# Redesigning a minibinder against CutA1

The target is CutA1, a divalent ion tolerance protein from winged insects (Pterygota).

Target sequence: MEYEPGTHSVAYVTAPNDETAKKIARGLVENKLAACVNIIPQITSIYEWKDKIEEDSEVLMMIKTRTSIIEELTKYVRENHPYEVCEVITLPIQSGNPPYLKWLGEAVKEKN

The binding site combines strand residues Y47, E48, W49, E54, D56, E58 and E87 with helix residue E19 and loop residues P16, N17, K50, D51 and P82 to V85. It is an acidic surface interspersed with aromatic rings.

The starting binder is a helical protein of 91 residues: DYEYFKDAERADVEILFRIFEKLKRASAEGDEREYEIALRALKNFARLQKYKNKELYEFAALFYDLAEEVGPSGGLTDEMFERLLEDFFSR

This is the structural model for those sequences.
Amino acid sequence: MEYEPGTHSVAYVTAPNDETAKKIARGLVENKLAACVNIIPQITSIYEWKDKIEEDSEVLMMIKTRTSIIEELTKYVRENHPYEVCEVITLPIQSGNPPYLKWLGEAVKEKN
Amino acid sequence: DYEYFKDAERADVEILFRIFEKLKRASAEGDEREYEIALRALKNFARLQKYKNKELYEFAALFYDLAEEVGPSGGLTDEMFERLLEDFFSR
């Protein structure tokens, strides 16, 4: 079957450190909420704080999953993230290598 | 006694107090990692309040400064937090 754009998504989640990122990533994959999580071990976050520009070192999670499971994925992240308001955003996957996209869909649980 | 943050959503006030409890626990245990994580959570929460509830934002920012000054080994207490609240709302 041909891949339809947006059937899968990438979720980006910011974590305060690698230990947190790995714990959440492991749980996502074990629960079949994600096919794969790529962890970018150092990012620089630049933002306004008290009317000044600040920079922090953080970790970024790139999560490959089915779009249909995003709500359940987001709930898992909220429940396991140390921030009370965790940063989760998603982007639809337009296209990709067909055998990889097929594997991605097979590795993620179906929406109940 | 009057309820603090009268114009804030109850859920947001609950988040603030939950973060305080995390900081207090980490401080009592001398857990530098957990204290730093909770400090980051507080700043993250405060940033989201800036355009949502100015009063909650301003208090959370002051609380961040207190928690940072106290540090993971300084022993953050209920009394420090309560005094910050009282001082903030007495102005």

All structures and binding outcomes here come from computer modelling, not laboratory measurement. Each design is compared with its parent, the best design so far, and every change refers to a binder residue.

## R40T

R40T leaves predicted binding about the same. In helix 2, the arginine hydrogen-bonds to the backbone of the target's P16 and S57 and rests against Y83. Threonine keeps only the Y83 contact, and the binder's N44 slips off that ring. Those hydrogen bonds seem to add little, perhaps because forming them means giving up bonds to water. The parent stays.

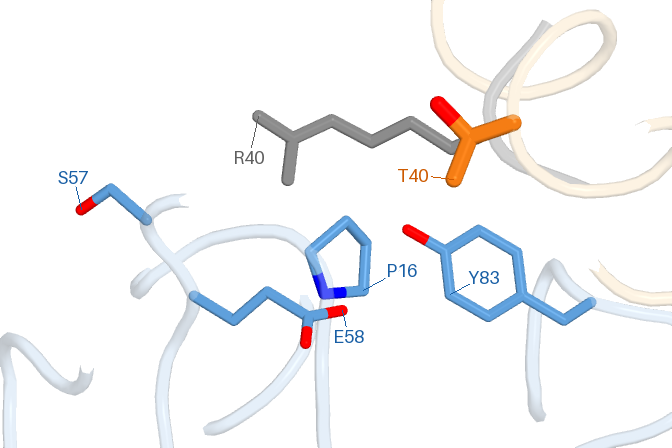
R40T near the target's P16, S57, E58 and Y83, with the old side chain gray, the new one orange and target residues blue. Throughout, dashed lines are the polar contacts of just the one model drawn; some don't hold up in repeat predictions, and the text doesn't count them.

## A41K

A41K is predicted to be severely damaging. The helix 2 alanine lies against the target's Y83, and with lysine there the model cannot place the binder reliably. A long, charged side chain probably does not fit where a methyl group sat, however acidic the wider surface. The change is dropped.

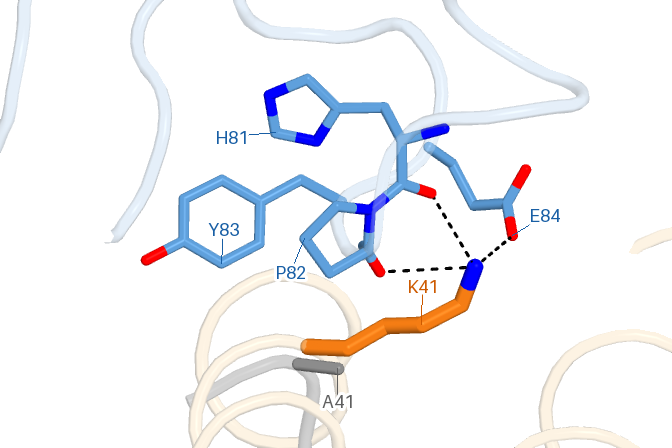
A41K beside the target's H81, P82, Y83 and E84.

## I15K, A46Y, R47M and Y64I

With I15K, A46Y, R47M and Y64I, the binder is far less likely to bind, by the model. In the parent, I15 of helix 1 touches the target's E84. A46 and R47 of helix 2 and Y64 of helix 3 surround the target's W49, with R47 also meeting its Y47. The new design has no dependable binding arrangement. Reshaping so much of the tryptophan's surroundings may be responsible, but no one change can be blamed, and none is kept.

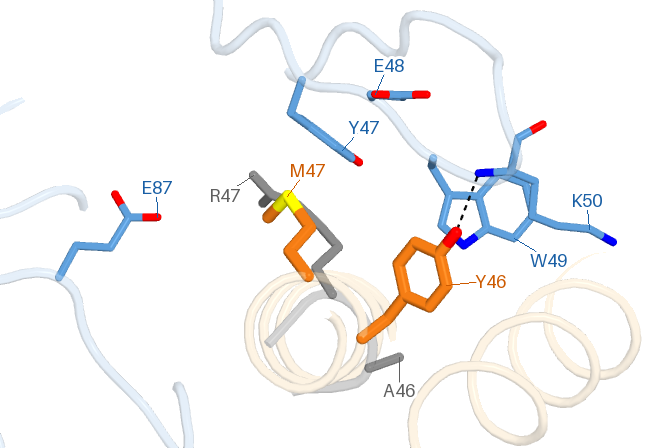
R47M and A46Y with the target's Y47, E48, W49, K50 and E87.

## R18K, A46G, R47F and K50G

Combining R18K, A46G, R47F and K50G brings a large predicted loss. Position 18, in helix 1, only grazes the target's E84 with either side chain. In helix 2, G46 nearly loses the target's W49, F47 keeps Y47 but leaves W49, and G50 gives up salt bridges to E48 and D51.

The binder's K43 gains a salt bridge to the target's D56, and its Y57 settles against W49, apparently without making up the difference. Glycines may also destabilize the helix. The parent is retained.

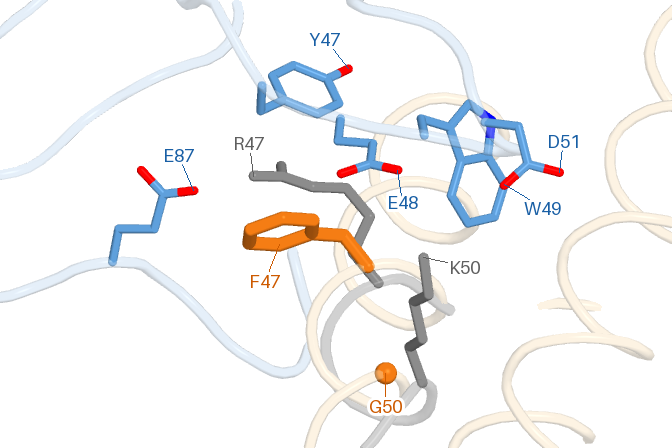
R47F and K50G with the target's Y47, E48, W49, D51 and E87.

## D7N

D7N is predicted to be tolerated, with no real gain. This loop position makes no lasting contact with the target as aspartate or asparagine, so removing its charge has little to act on. The parent stays.

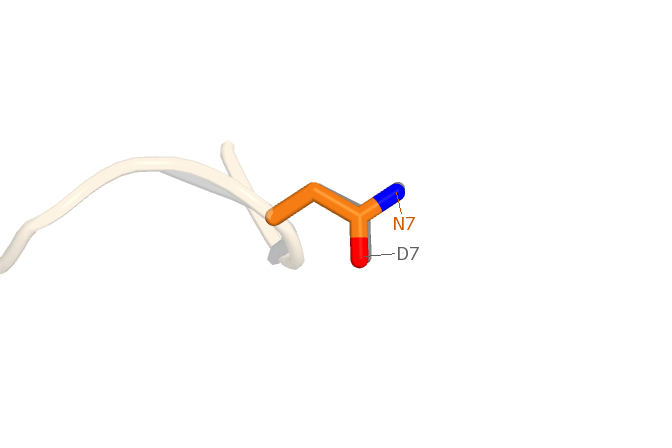
D7N, with no target residue close enough to be drawn.

## I37T

I37T is predicted to weaken binding. Both side chains at this helix 2 position touch the target's P82, but threonine is smaller and carries a hydroxyl. A nonpolar proline ring is probably better covered by isoleucine: a contact can persist while its quality falls. Isoleucine is kept.

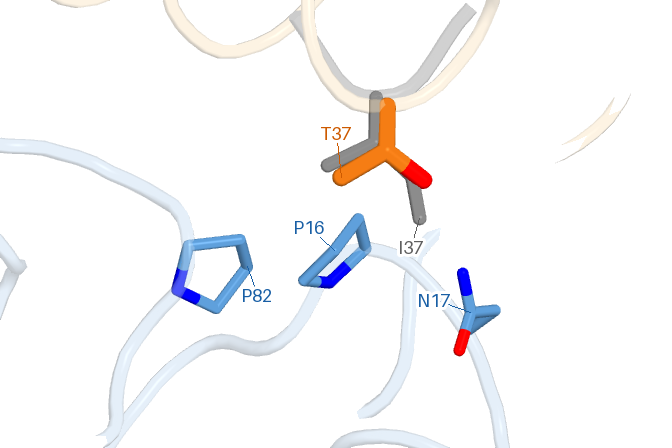
I37T near the target's P16, N17 and P82.

## K22L, R33M, K43L and R47Y

Together, K22L, R33M, K43L and R47Y are predicted to be highly damaging. In the parent, K22 of helix 1 pairs with the target's E84, while R33 and K43 of helix 2 pair with E19 and E54. K43 also hydrogen-bonds to the target's Y47 and, like R47, lies along Y47 and W49.

After the changes, the model finds no convincing way to dock the binder. Stripping so much positive charge from a face that meets an acidic site is a plausible cause. The design is discarded.

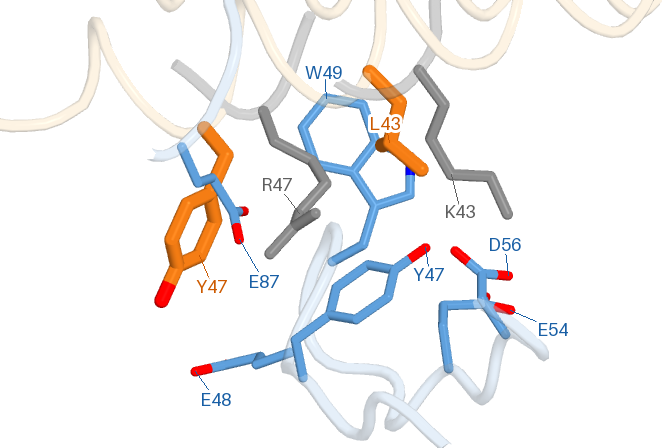
K43L and R47Y with the target's Y47, E48, W49, E54, D56 and E87.

## R33F, I37P, N44D and D65E

R33F, I37P, N44D and D65E make the design less likely to bind, by the model. In helix 2, F33 loses the salt bridge to the target's E19, and P37 shifts from P82 to P16. D44 no longer touches the target's Y83 or hydrogen-bonds to E87, which may repel it. In helix 3, E65 preserves the salt bridge to the target's K50.

The binder's R40 gains salt bridges to the target's D56 and E58, but the lost contacts, and possibly a proline-distorted helix, seem to outweigh them. The parent stands.

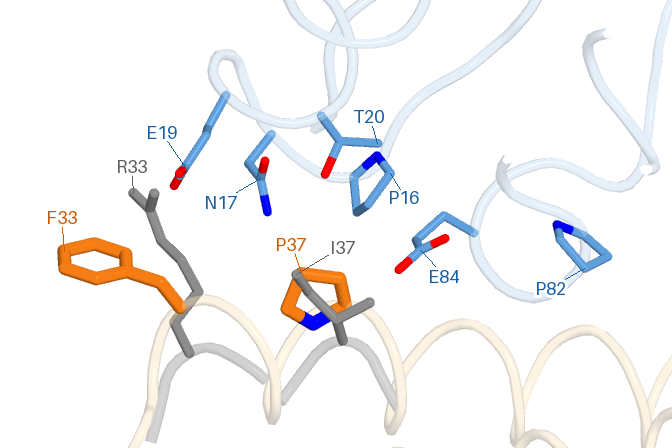
I37P and R33F with the target's P16, N17, E19, T20, P82 and E84.

## I19M, K50R, A61Q and D65G

A large predicted loss follows I19M, K50R, A61Q and D65G. M19 in helix 1 only brushes the target's E84, where isoleucine sat against it. R50 in helix 2 pairs with the target's E48 but no longer D51. In helix 3, Q61 adds the target's W49 to an existing contact with its K50, while G65 abandons the salt bridge to that lysine. Weaker charge pairing around this target loop may contribute, though the effects cannot be separated. None is carried forward.

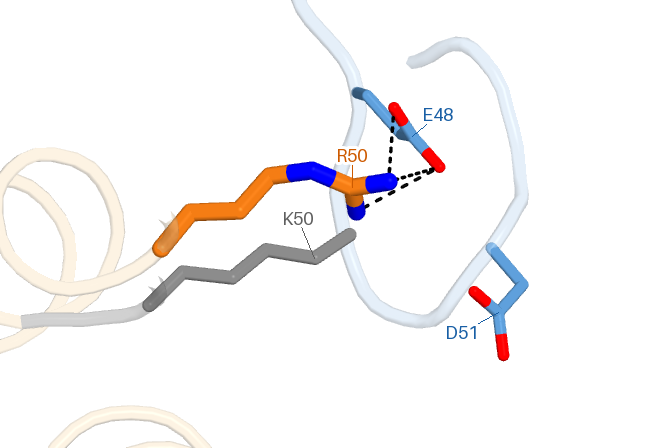
K50R beside the target's E48 and D51.

## Y64H

Y64H makes no appreciable difference to predicted binding. Histidine lies against the target's W49 as tyrosine does, suggesting that a smaller aromatic ring serves this helix 3 position equally well. The parent keeps its tyrosine.

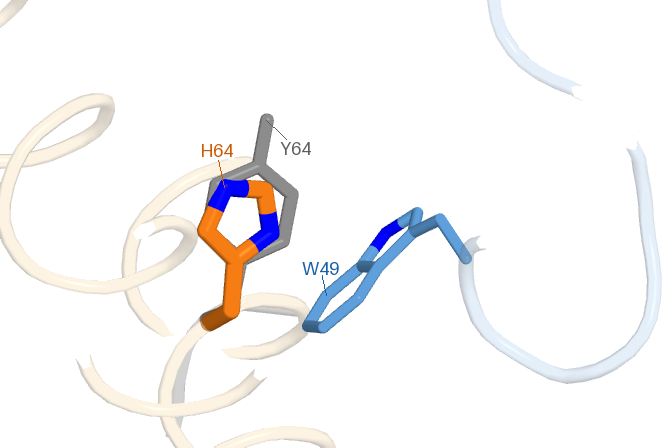
Y64H next to the target's W49.

## Y57G

Y57G is predicted to weaken binding sharply. This helix 3 tyrosine only skims the target's W49 and K50, yet without it the model cannot settle on a bound position. Such light contacts do not explain the result. The ring may support the binder's own fold, which a flexible glycine could loosen. Tyrosine stays.

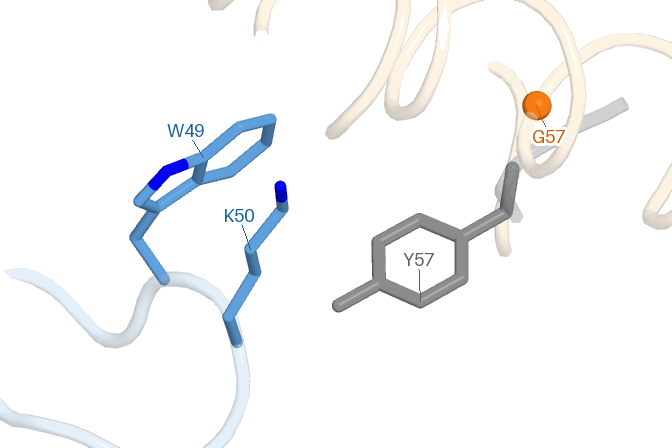
Y57G near the target's W49 and K50.

## K22L, I37M, R40Y and R47E

The set K22L, I37M, R40Y and R47E is much less likely to bind, by the model. L22 in helix 1 trades the salt bridge with the target's E84 for contact with Y83. In helix 2, M37 reaches the target's P16 as well as P82, and Y40 exchanges its old contacts for packing against P16 and a hydrogen bond to E58. E47 still lies along the target's Y47 and W49, but with its charge reversed.

Elsewhere, the binder's F45 and L48 gain contact with the target's V85 and E87, respectively, while its I19 loses E84, N44 loses Y83 and K50 loses D51. New packing probably cannot offset a poorer charge match. The parent is unchanged.

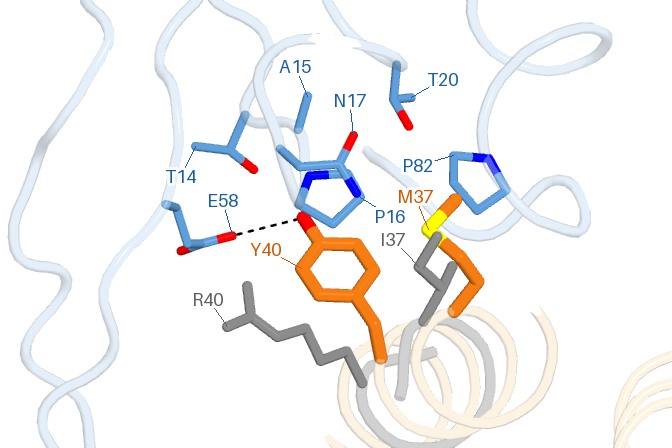
R40Y and I37M with the target's T14, A15, P16, N17, T20, E58 and P82.

## L48I

L48I is neutral in the prediction. Both residues at this helix 2 position touch the target's V85, and they are alike in size and hydrophobicity, differing mainly in branching. The change is not adopted.

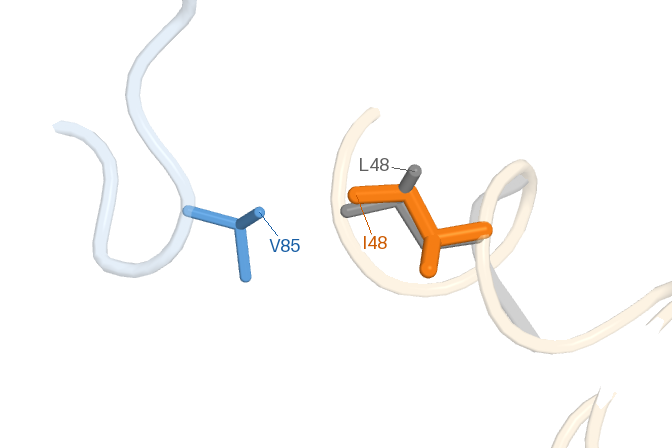
L48I beside the target's V85.

## L48A

L48A is predicted to strengthen binding. Alanine still touches the target's V85, and contacts appear elsewhere along helix 2: the binder's R33 hydrogen-bonds to the target's N17, and its R47 forms a salt bridge with E87. Since isoleucine made no difference, reduced bulk may be what matters, letting the helix seat more favorably. This design becomes the parent.

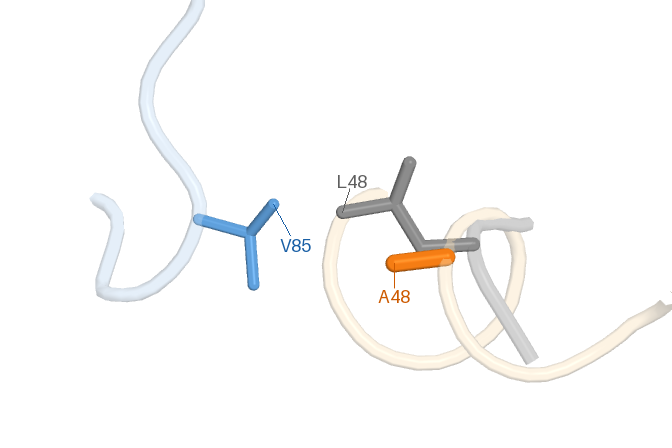
L48A beside the target's V85.

## D7N, A8F, A41S and A61V

Adding D7N, A8F, A41S and A61V gives a predicted gain. Loop positions 7 and 8 stay clear of the target. S41 in helix 2 keeps the contact with the target's Y83 and adds a hydrogen bond to the E84 backbone, so a small polar group seems to fit where lysine did not. V61 in helix 3 touches the target's W49 as well as its K50.

The binder's R18 now rests against the target's E84, its I37 reaches Y83 and its R40 pairs with E58, although its N44 leaves Y83. S41 and V61 are plausible contributors, but neither is tested alone. All four changes pass into the new parent.

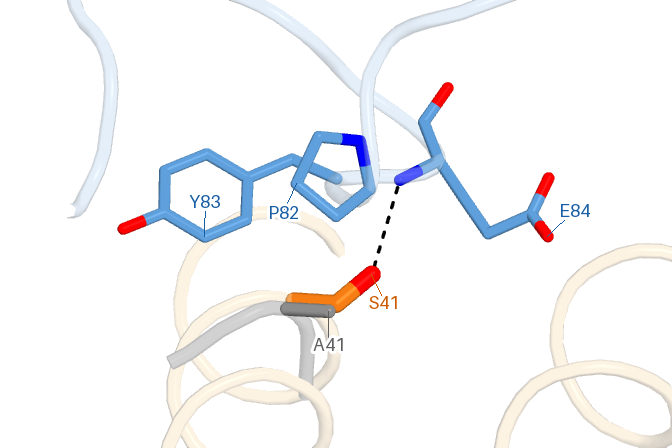
A41S with the target's P82, Y83 and E84.

## K22A, R40H, F45W and K50L

K22A, R40H, F45W and K50L are jointly predicted to be damaging. A22 in helix 1 and L50 in helix 2 lose salt bridges to the target's E84 and E48. Also in helix 2, H40 keeps the target's Y83 but gives up Y47 and the salt bridges to D56 and E58, while W45 touches V85 as phenylalanine did. The binder's R47 loses its pairing with the target's E87 too. Reduced charge complementarity is again a likely explanation, and the parent stays.

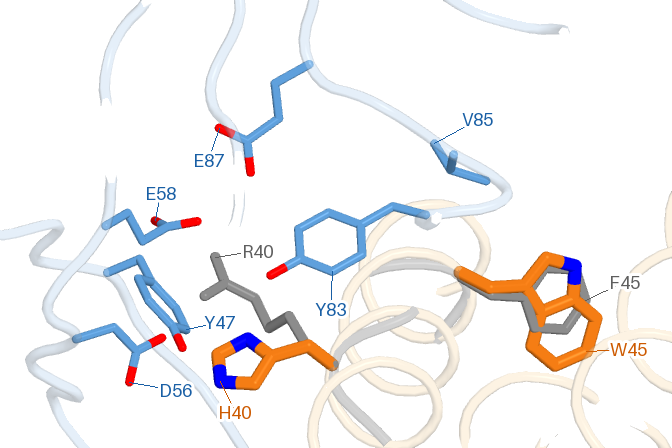
R40H and F45W with the target's Y47, D56, E58, Y83, V85 and E87.

## E86R

With E86R, the binder is about as likely to bind as its parent, by the model. Neither side chain at this helix 4 position holds a contact with the target, which suggests that added positive charge does little without a nearby partner. The change is left out.

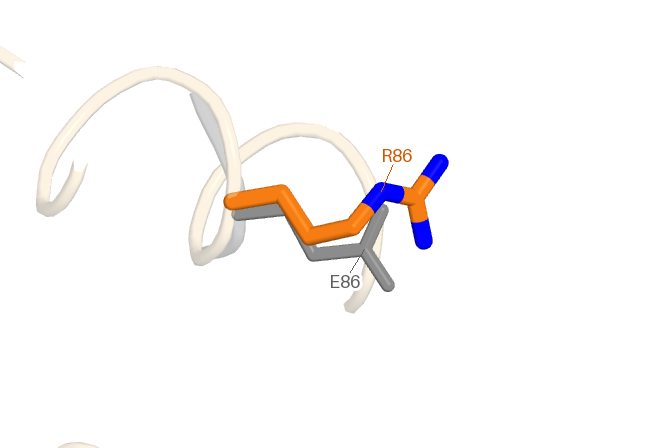
E86R, with no target residue near enough to be shown.

## The resulting design

The best design carries D7N, A8F, A41S, L48A and A61V. Its interface is modelled with confidence, and it is predicted to be far more likely to bind than the starting binder.

Final sequence: DYEYFKNFERADVEILFRIFEKLKRASAEGDEREYEIALRSLKNFARAQKYKNKELYEFAVLFYDLAEEVGPSGGLTDEMFERLLEDFFSR

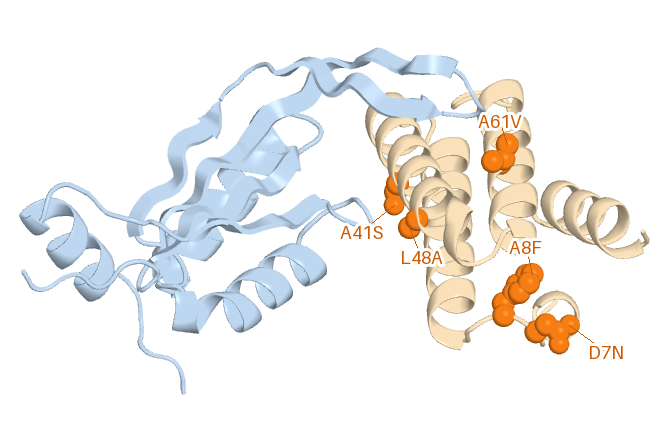
The final complex, with the target pale blue, the binder pale orange and side chains that differ from the start as orange spheres.

## What this target wants from a binder

The predictions favor long, positive side chains facing the target's acids. Binder R18 and K22 pair with target E84, R33 with E19, R40 with D56 and E58, K43 with E54, R47 with E87, and K50 with E48. The evidence is collective, since the only one changed alone, R40, tolerates threonine in the starting design. Binder D65 supplies the opposite charge for the target's K50, and N44 hydrogen-bonds to its E87 and V85 backbone.

Close packing completes the modelled interface. The target's W49 is surrounded by binder A46, V61, the stems of K43 and R47, and a ring at 64, where tyrosine or histidine serves. Its P82 to V85 loop favors nonpolar isoleucine at binder position 37 and small residues at 41 and 48, with binder I15, I19 and F45 lying alongside.

The predictions argue against lysine at binder position 41, threonine at 37, glycine in place of Y57, and removing several salt bridges at once. Charge changes away from the interface offer no predicted benefit on their own.